Interviewer: The target is a transcriptional regulator of the MarR family from Pseudomonadota, possibly just one domain of it, and the binder is a nanobody. What surface does the binder cover? For reference, here are the two starting chains, each numbered sequentially from its first residue.

Target sequence: MPVHYFTDFMMDTAMLQTESSARRNFAIQLGQTTRLWRRVIDRELQPYGLTQAAWLPLLFIARGDAPIHQKALAESLGLDASAVVRVLDNLQKQGVIERREGNDRRFKEIHLTESGIALVNRVELIAAQVRNQALEGVSEQDIQQVSRVIGQVIDNLSQTESRQS

Starting binder sequence: QVQLQESGGGLVQAGGSLRLSCAASGSTSNSISTGWYRQAPGKQRELLASIRFNGSTTYADSVKDRFTISRDNAKNTVYLQINSLKPEDTAVYYCNSRVALFEFMSRNYWGQGTQVTVSS

Folding the sequences together gives this model.
């Protein structure tokens, strides 16, 4: 059952008949916000020949642990091992990363090249511009309040997932 | 980029107290939140408390009357004060830091854990 069909199944219960529209729309609005925000960044990066398939993994490499390993990157991206290898192969062909044998020979280390660093800096600048546009007219007080609310929701959901090790 | 080291565990009698410390090193300026978890033998890891970048906190119902989370930004250290300890609190206690990487992306870092053993 697709996630957006979840509401059809829930609409027949008495709980749904008494639930406010704000509560029902909360998760939908969060999802829409993230998708639209990512799409705007992707559009602003298109003149530079970048797609989300390229810039998202590059940012995880830049902002994550150095040296980053393939397994950690796969987990961060929600990709299986073969998919992450293809992503890394494409990035390496573009000259923005290189893979090296590190101190631990069991794991290859992923490093940004000088071209990769320059590209990351471009992506970060555009992301900041989009952030400023997206938050125009939103007060710092509201940002802090929303952050508090979202943090509580994350913790509630993390309690549910703690049943897995 | 971020390394977490827990300390302050040990053997304590029921009714006693401990203060656990989570010292962070590395690139900690983008931390969104730090949380304390525990895992007893044969049980699932559970979130006990968290403290967010803006100072707000969350506590699990099971511990909110006995545990207090706090932060010292100058030392990059988050504390968990655990009072009125019971044998059921025996577990390995872990800290976790959620660090912002980019829009809608974060990464969790875990410490190696510190053992708390409460004797009856």
């Amino acid at each position: 059952m697709p996630v957006h069909y979840f509401t059809d199944f829930m609409m027949d219960t008495a709980m749904l008949q008494t639930e406010s529209s704000a509560r029902r729309n909360f998760a939908i609005q969060l999802g829409q916000t993230t998708r639209l925000w990512r799409r705007v960044i992707d559009r602003e990066l298109q003149p530079y020949g970048l797609t989300q398939a390229a810039w998202l993994p590059l940012l995880f490499i830049a902002r994550g642990d150095a040296p980053i390993h393939q397994k950690a990157l796969a987990e961060s991206l929600g990709l299986d091992a073969s998919a992450v290898v293809r992503v890394l192969d494409n990035l390496q062909k573009q000259g923005v990363i290189e893979r090296r044998e590190g101190n631990d020979r069991r794991f290859k280390e992923i490093h940004l090249t000088e071209s990769g660093i320059a590209l990351v800096n471009r992506v970060e600048l555009i992301a900041a511009q989009v952030r400023n546009q997206a938050l125009e007219g939103v007060s710092e007080q509201d940002i802090q309040q929303v952050s508090r609310v979202i943090g509580q929701v994350i913790d509630n959901l993390s309690q549910t997932e703690s049943r897995q090790s | 980029q971020v390394q977490l080291q827990e300390s302050g565990g040990g053997l304590v009698q029921a009714g006693g107290s401990l203060r656990l410390s989570c010292a962070a090193s590395g690139s900690t300026s983008n931390s969104i939140s730090t949380g304390w978890y525990r895992q007893a033998p044969g049980k699932q890891r559970e979130l006990l408390a968290s403290i967010r970048f803006n100072g707000s906190t969350t506590y699990a119902d099971s511990v909110k009357d006995r545990f207090t989370i706090s932060r010292d930004n100058a030392k990059n250290t988050v504390y968990l004060q655990i009072n009125s300890l019971k044998p059921e609190d025996t577990a390995v206690y872990y800290c976790n830091s959620r660090v912002a990487l980019f829009e809608f992306m974060s990464r969790n870092y875990w410490g190696q854990g510190t053992q708390v053993t409460v004797s009856s």

Designer: It covers a mostly helical face with two characters. One part is greasy: the target's Ile41, Trp55, Leu56, Leu59, Phe60, Val123 and Ala127. The other is polar, running along a helix through Gln144, Arg148, Asp155 and Gln159. A loop with Asp65 lies at one edge, and Arg131 adds a positive charge near the greasy part.

In the starting pose, the binder's third loop (CDR3) fills the greasy part with Phe102, Phe104 and Met105, while its Glu103 pairs with the target's Arg131. The second loop (CDR2) lies along the polar helix, where binder Ser50, Arg52 and Thr58 all reach target Asp155. Structures and binding effects alike are computer predictions here; nothing has been measured.

Interviewer: The first mutant has two replacements in CDR2: asparagine 54 to aspartate and threonine 58 to asparagine. How does it fare?

Designer: It is expected to help, so both replacements enter the template. Asn54 hydrogen-bonds to the target's Gln144; Asp54 gives that up and sits lightly against Arg148. Asn58 keeps the hydrogen bond to Asp155 that Thr58 makes, but loses some packing. A negative charge near Arg148 may be favorable, though the pair is tested together and neither replacement can claim the gain.

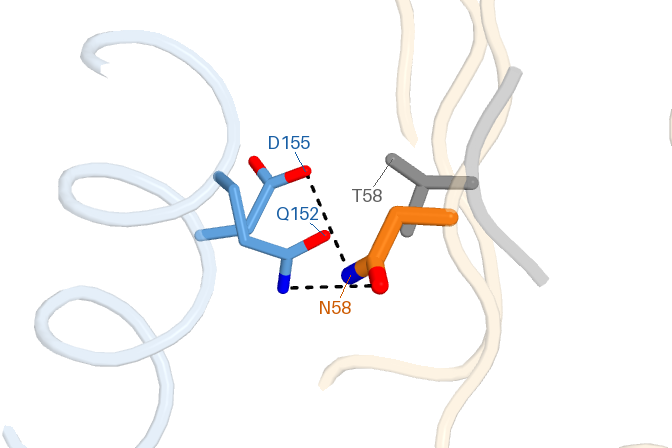
Threonine 58 to asparagine beside the target's Gln152 and Asp155, with the old side chain gray, the new one orange and the target's residues blue. The close-ups each come from a single predicted structure, whose polar contacts are dashed; only those that persist from model to model count as bonds in the text.

Interviewer: Next, asparagine 30 to aspartate in the first loop (CDR1), together with arginine 107 to glutamine in CDR3.

Designer: This mutant is also expected to help, and it becomes the template. Asn30 only grazes the target's Arg63, whereas Asp30 forms a salt bridge with it. At 107, the arginine side chain hydrogen-bonds to the backbone of Glu75 and Ser76, and glutamine keeps only light contact with Phe60 and Ser76. The new pairing of opposite charges is the likelier source of the benefit, but the two replacements are never separated.

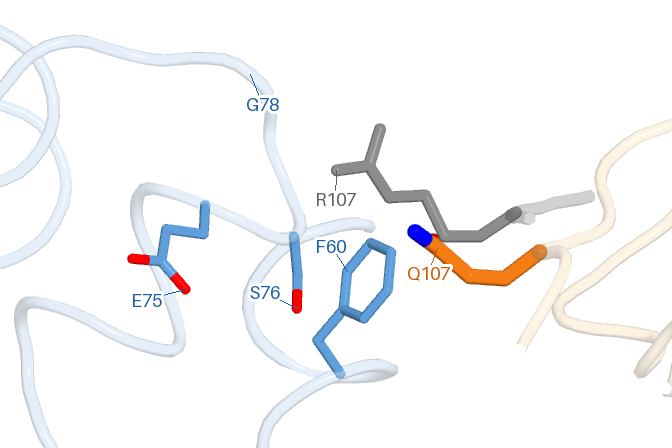
Arginine 107 to glutamine, near the target's Phe60, Glu75 and Ser76.

Interviewer: Now two changes in CDR3: arginine 98 to proline and methionine 105 to aspartate.

Designer: The mutant is expected to hurt binding badly, and the template stays put. There, Arg98 hydrogen-bonds to the target's Ser158, and Met105 rests against Gln52 and Leu56. The model offers no trustworthy placement for the mutant, so there are no new contacts to read. Putting a charged aspartate where methionine meets a leucine is a plausible problem, but proline's share is unknown.

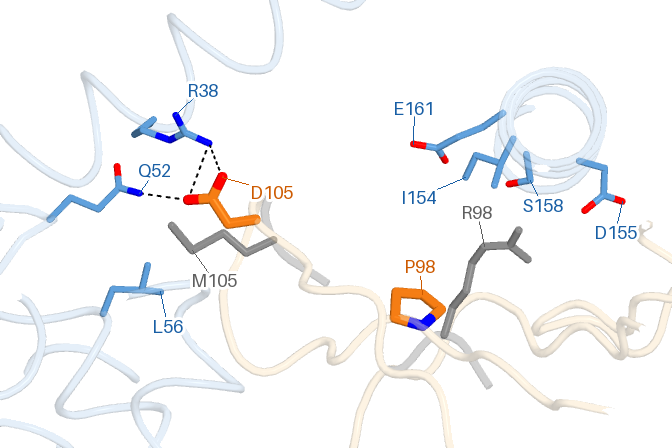
Methionine 105 to aspartate and arginine 98 to proline, with the target's Gln52, Leu56 and Ser158 among the residues drawn.

Interviewer: Then glycine 26 to aspartate in CDR1, with phenylalanine 102 to leucine in CDR3.

Designer: Binding is expected to drop sharply, so neither is kept. Gly26 lies close to the target's Asp65, and Asp26 brings a second negative charge up against it. Phe102 nestles among Ile41, Trp55, Leu59, Val123 and Ala127; Leu102 keeps all of those except Ile41. Repulsion between like charges and a smaller side chain in the greasy pocket could both contribute, in proportions this mutant can't reveal.

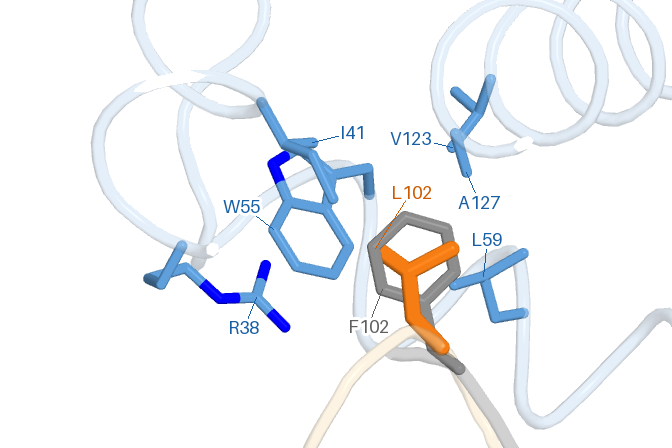
Phenylalanine 102 to leucine in the pocket formed by the target's Ile41, Trp55, Leu59, Val123 and Ala127.

Interviewer: What about serine 27 to aspartate in CDR1 and asparagine 108 to serine in CDR3?

Designer: That mutant is expected to hurt, and the template is unchanged. Ser27's side chain hydrogen-bonds to the backbone of the target's Arg63, a contact Asp27 does not hold. Residue 108 has no lasting contact before or after. Elsewhere, Arg98 loses its hydrogen bond to Ser158, and Phe102 loses Ile41. The missing contact at 27 may matter, but the pair leaves that open.

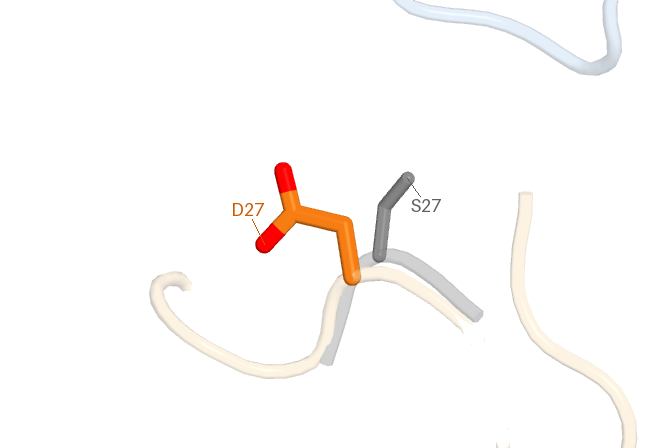
Serine 27 to aspartate, with the old binder laid onto the new pose and no target residue close enough to be drawn.

Interviewer: The next mutant introduces two tyrosines: aspartate 54 to tyrosine in CDR2 and phenylalanine 104 to tyrosine in CDR3.

Designer: It is expected to hurt a great deal, and both are dropped. In the template, Asp54 lightly touches Arg148, while Phe104 packs against the target's Thr34 and Trp37. The mutant's predicted pose is too uncertain to show what replaces those contacts. Tyrosine 104 would add a polar hydroxyl to a ring in a largely greasy setting, but the contacts cannot confirm that as the cause.

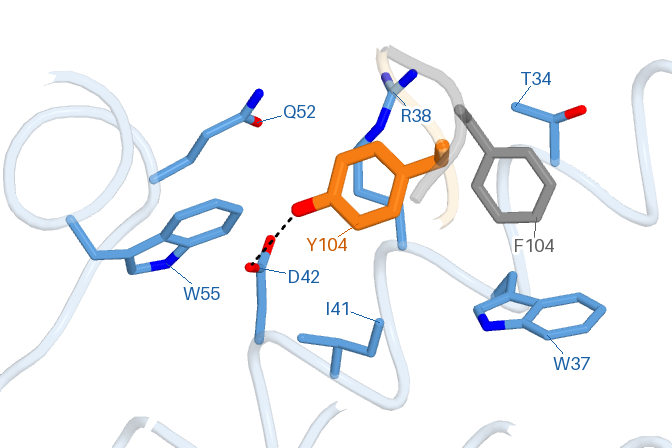
Phenylalanine 104 to tyrosine, near the target's Thr34, Trp37 and Ile41.

Interviewer: Here is a single replacement: aspartate 54 back to asparagine.

Designer: Reverting it is expected to hurt, so Asp54 remains. Curiously, Asn54 regains the hydrogen bond to Gln144, and the framework residue Gln44 picks up packing on Arg163. The contact list alone would suggest a gain. The loss of a negative charge near Arg148 is one possible explanation.

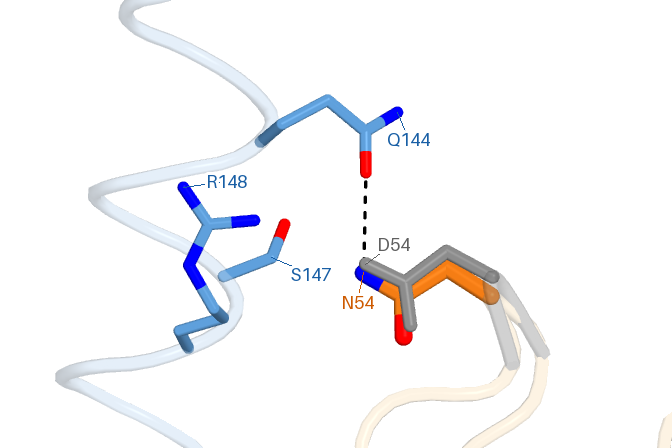
Aspartate 54 to asparagine, near the target's Gln144, Ser147 and Arg148.

Interviewer: And arginine 98 to serine, alone?

Designer: It is expected to make almost no difference, and the template keeps its arginine. Arg98 hydrogen-bonds to the target's Ser158, while the shorter Ser98 has no stable contact. That hydrogen bond therefore seems to contribute little. It also suggests that losing it is not enough to explain the earlier mutant with proline 98 and aspartate 105.

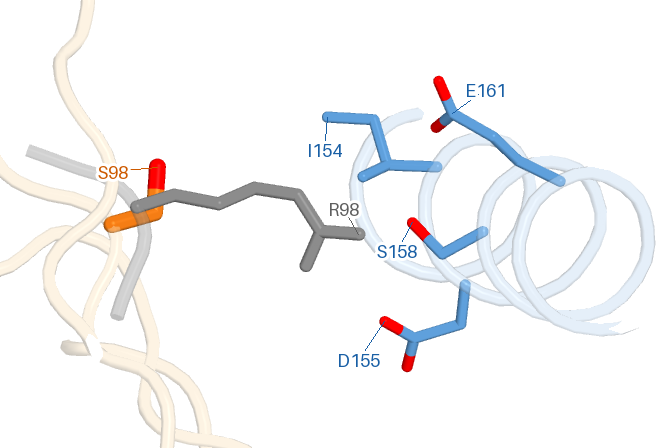
Arginine 98 to serine, near the target's Ile154, Asp155 and Ser158.

Interviewer: Back to CDR2, with phenylalanine 53 to threonine and asparagine 58 to leucine.

Designer: The mutant is expected to be far weaker, and the template stands. Phe53 packs on the target's Ser147, and Asn58 hydrogen-bonds to Asp155. No reliable pose emerges for the replacements. Leucine's side chain cannot hydrogen-bond to Asp155, which is a reasonable suspect, but the loss of the aromatic ring at 53 is mixed in with it.

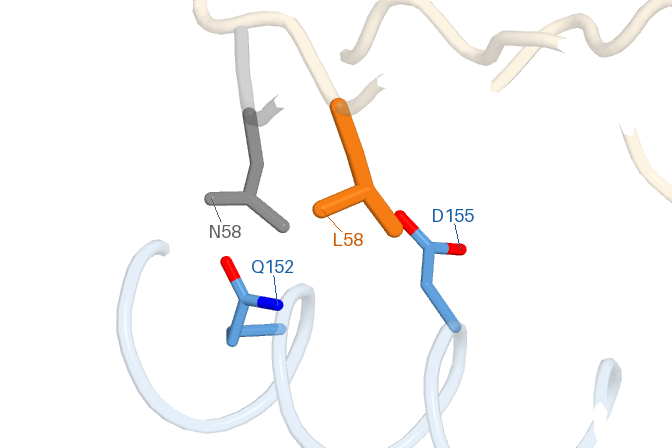
Asparagine 58 to leucine, beside the target's Gln152 and Asp155.

Interviewer: Now glycine 26 to arginine in CDR1, paired with glutamate 103 to tyrosine in CDR3.

Designer: This one is expected to hurt severely, so neither replacement is adopted. Arg26 does form a salt bridge with the target's Asp65. Tyr103, however, loses the salt bridge that Glu103 makes with Arg131, trading it for packing on Trp55 and Ala127 while staying on Ile41. Leaving Arg131 without its partner is the likeliest cost, although a penalty from the arginine at 26 can't be excluded.

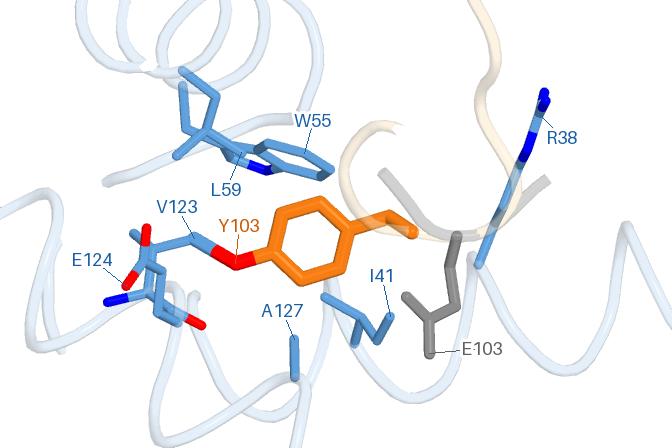
Glutamate 103 to tyrosine, near the target's Ile41, Trp55 and Ala127.

Interviewer: Serine 27 to aspartate returns, this time with phenylalanine 102 to tyrosine.

Designer: Again the mutant is expected to hurt, and the template is kept. Asp27 fails to hold the contact with Arg63's backbone. Tyr102 still packs on the target's Trp55 and Leu59 and adds Leu56, but it leaves Ile41, Val123 and Ala127. A polar hydroxyl may suit that greasy pocket poorly; the change at 27 could be equally responsible.

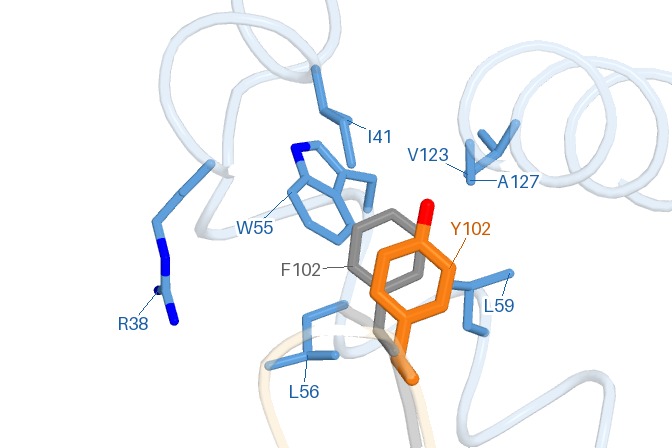
Phenylalanine 102 to tyrosine, among the target's Ile41, Trp55, Leu56, Leu59, Val123 and Ala127.

Interviewer: Next is a single replacement in CDR2: arginine 52 to tryptophan.

Designer: It is expected to help, and Trp52 joins the template. Arg52 packs on the target's Gly151 and has a salt bridge with Asp155. Trp52 gives up the salt bridge but hydrogen-bonds to Asp155 and spreads over Gly151, Ile154 and Asp155. Because this replacement stands alone, the predicted gain belongs to it. The broad aromatic surface probably more than repays the lost charge pairing.

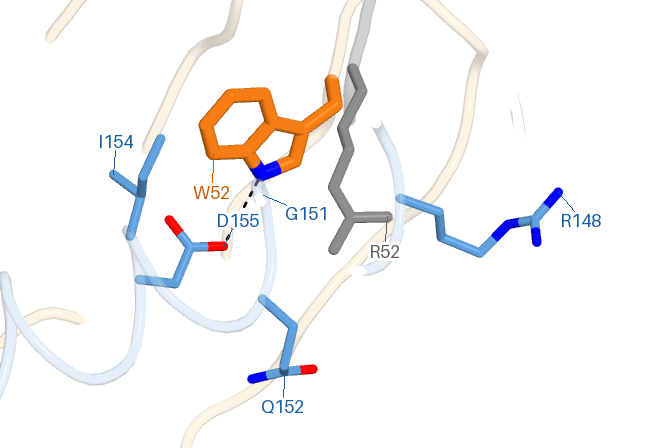
Arginine 52 to tryptophan, over the target's Gly151, Ile154 and Asp155.

Interviewer: With Trp52 in place, consider serine 50 to asparagine and phenylalanine 53 to isoleucine, both in CDR2.

Designer: The pair is expected to hurt badly, so the template holds. Ser50's hydrogen bond to the target's Asp155 disappears, and residue 53 moves from Ser147 to Gln144. The whole pose shifts: Trp52 gains contact with Arg148 and Gln152, while Leu47 loses Asp155 and its backbone hydrogen bond to Gln159. The bulkier Asn50 may disturb the fit near Asp155, but the mutant doesn't separate that from the change at 53.

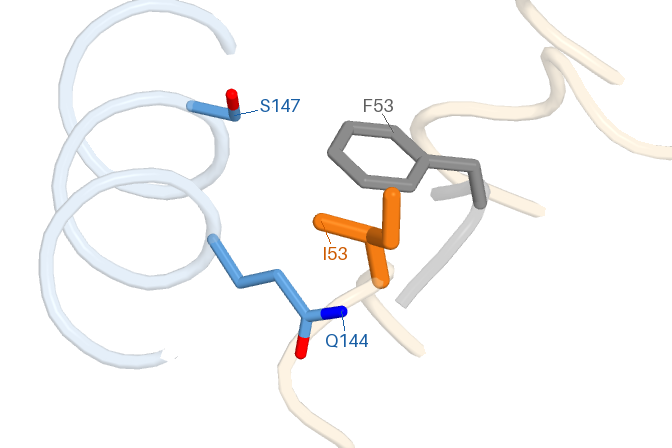
Phenylalanine 53 to isoleucine, near the target's Gln144 and Ser147.

Interviewer: Does aspartate 54 to asparagine behave differently in this newer template?

Designer: Yes: now it is expected to be roughly neutral, and Asp54 stays by default. Both side chains only skim the target's Gln144 and Arg148, with Asn54 also brushing Ser147. The value of the negative charge seems to depend on its surroundings, and with Trp52 present it looks small.

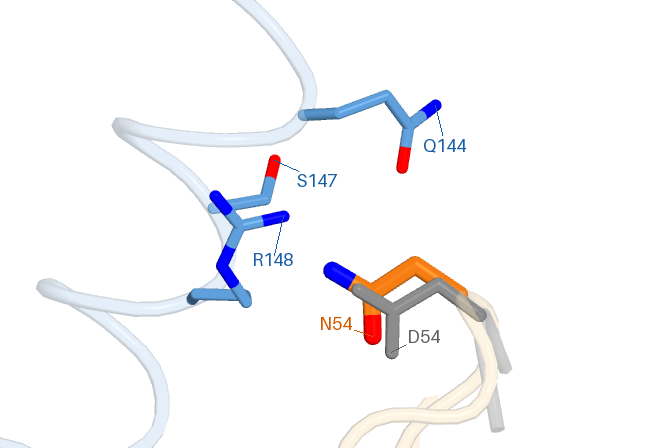
Aspartate 54 to asparagine in the template carrying Trp52, near the target's Gln144, Ser147 and Arg148.

Interviewer: And asparagine 108 to aspartate in CDR3?

Designer: No real change is expected, so the template continues as it is. Neither side chain holds a contact with the target, which fits the flat result. Gln107 next door loses its packing on Phe60, apparently at little cost.

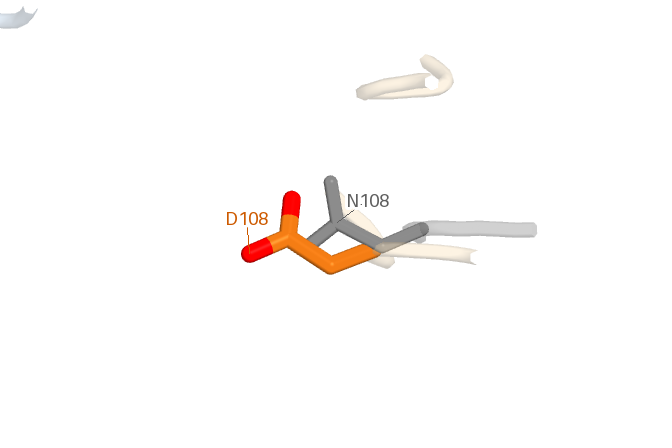
Asparagine 108 to aspartate, with no target residue close enough to be drawn.

Interviewer: Methionine 105 comes up again, now to leucine.

Designer: The effect is expected to be negligible, and methionine is retained. Met105 packs on the target's Leu56; Leu105 touches Leu56 and Gln52 more lightly. Both side chains are nonpolar and similar in size, which probably explains the tolerance.

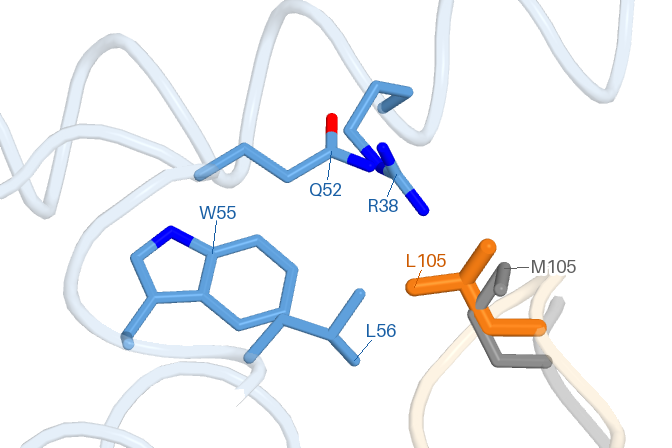
Methionine 105 to leucine, near the target's Gln52, Trp55 and Leu56.

Interviewer: One more pair: serine 27 to aspartate and phenylalanine 53 to valine.

Designer: It is expected to hurt, and the template survives. In this template Ser27 hydrogen-bonds to the target's Asp65 through both backbone and side chain; Asp27 holds neither bond. Val53 loses Phe53's packing on Ser147. Asp54 gains a salt bridge with Arg148 and Tyr109 gains contact with Asp65, yet these don't rescue the prediction. Negative charge at 27 close to Asp65 is a likely liability, with the smaller residue at 53 a possible second.

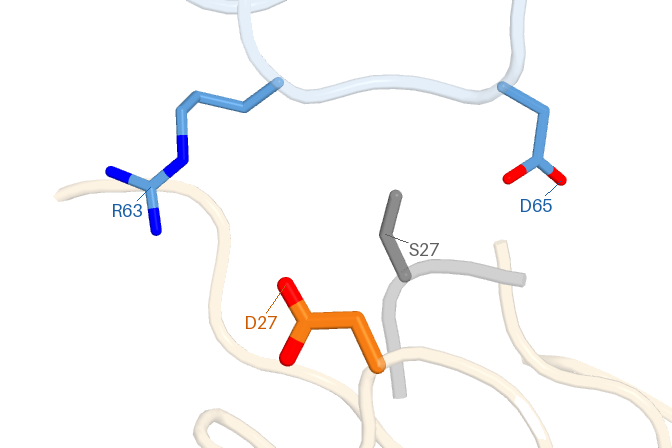
Serine 27 to aspartate, near the target's Arg63 and Asp65.

Interviewer: Which design stands at the end?

Designer: The template carrying Asp30, Trp52, Asp54, Asn58 and Gln107. It is predicted to bind far better than the starting design, with moderate confidence in the modelled interface.

Final binder sequence: QVQLQESGGGLVQAGGSLRLSCAASGSTSDSISTGWYRQAPGKQRELLASIWFDGSTNYADSVKDRFTISRDNAKNTVYLQINSLKPEDTAVYYCNSRVALFEFMSQNYWGQGTQVTVSS

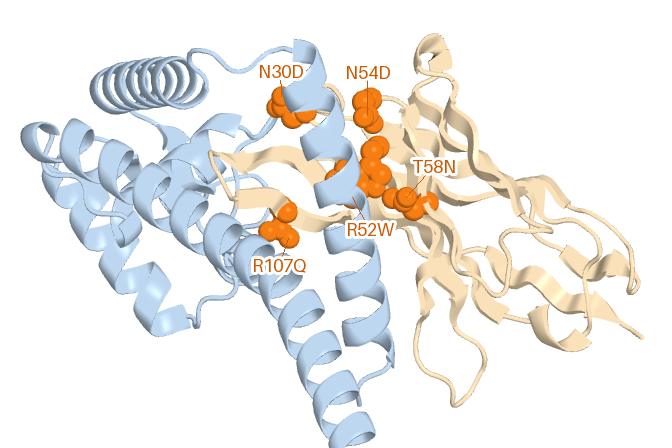
The whole final complex, with the target pale blue, the binder pale orange and the side chains that differ from the start shown as orange spheres.

Interviewer: So what does this target want from a binder?

Designer: The predictions favor matching each part of the surface in kind. The clearest lesson is at 52, where tryptophan beats arginine by covering Gly151, Ile154 and Asp155 while still hydrogen-bonding to Asp155. Around it, small or polar residues that reach Asp155 look right: serine at 50 and asparagine at 58.

In the greasy pocket, phenylalanine at 102 and 104 is the safest choice, since every mutant that alters either one is predicted to be worse. Position 105 accepts methionine or leucine, while aspartate appears only in a mutant that fares badly. Glutamate at 103 should stay to pair with Arg131, and aspartate at 30 is a promising partner for Arg63. Phenylalanine at 53 also merits keeping. Most of these lessons rest on paired replacements, so they are leanings rather than proofs.

Positions 98 and 108 offer freedom: serine at 98 and aspartate at 108 cost almost nothing alone. At 54, aspartate or asparagine will serve once Trp52 is present.

What to avoid is extra negative charge near Asp65. Aspartate at 27 appears in three mutants and aspartate at 26 in one, all predicted to be weaker, though always with a partner. Keeping serine at 27 and glycine at 26 is the cautious choice. And a new contact is no guarantee: several mutants gain a salt bridge or hydrogen bond and are still expected to bind less well.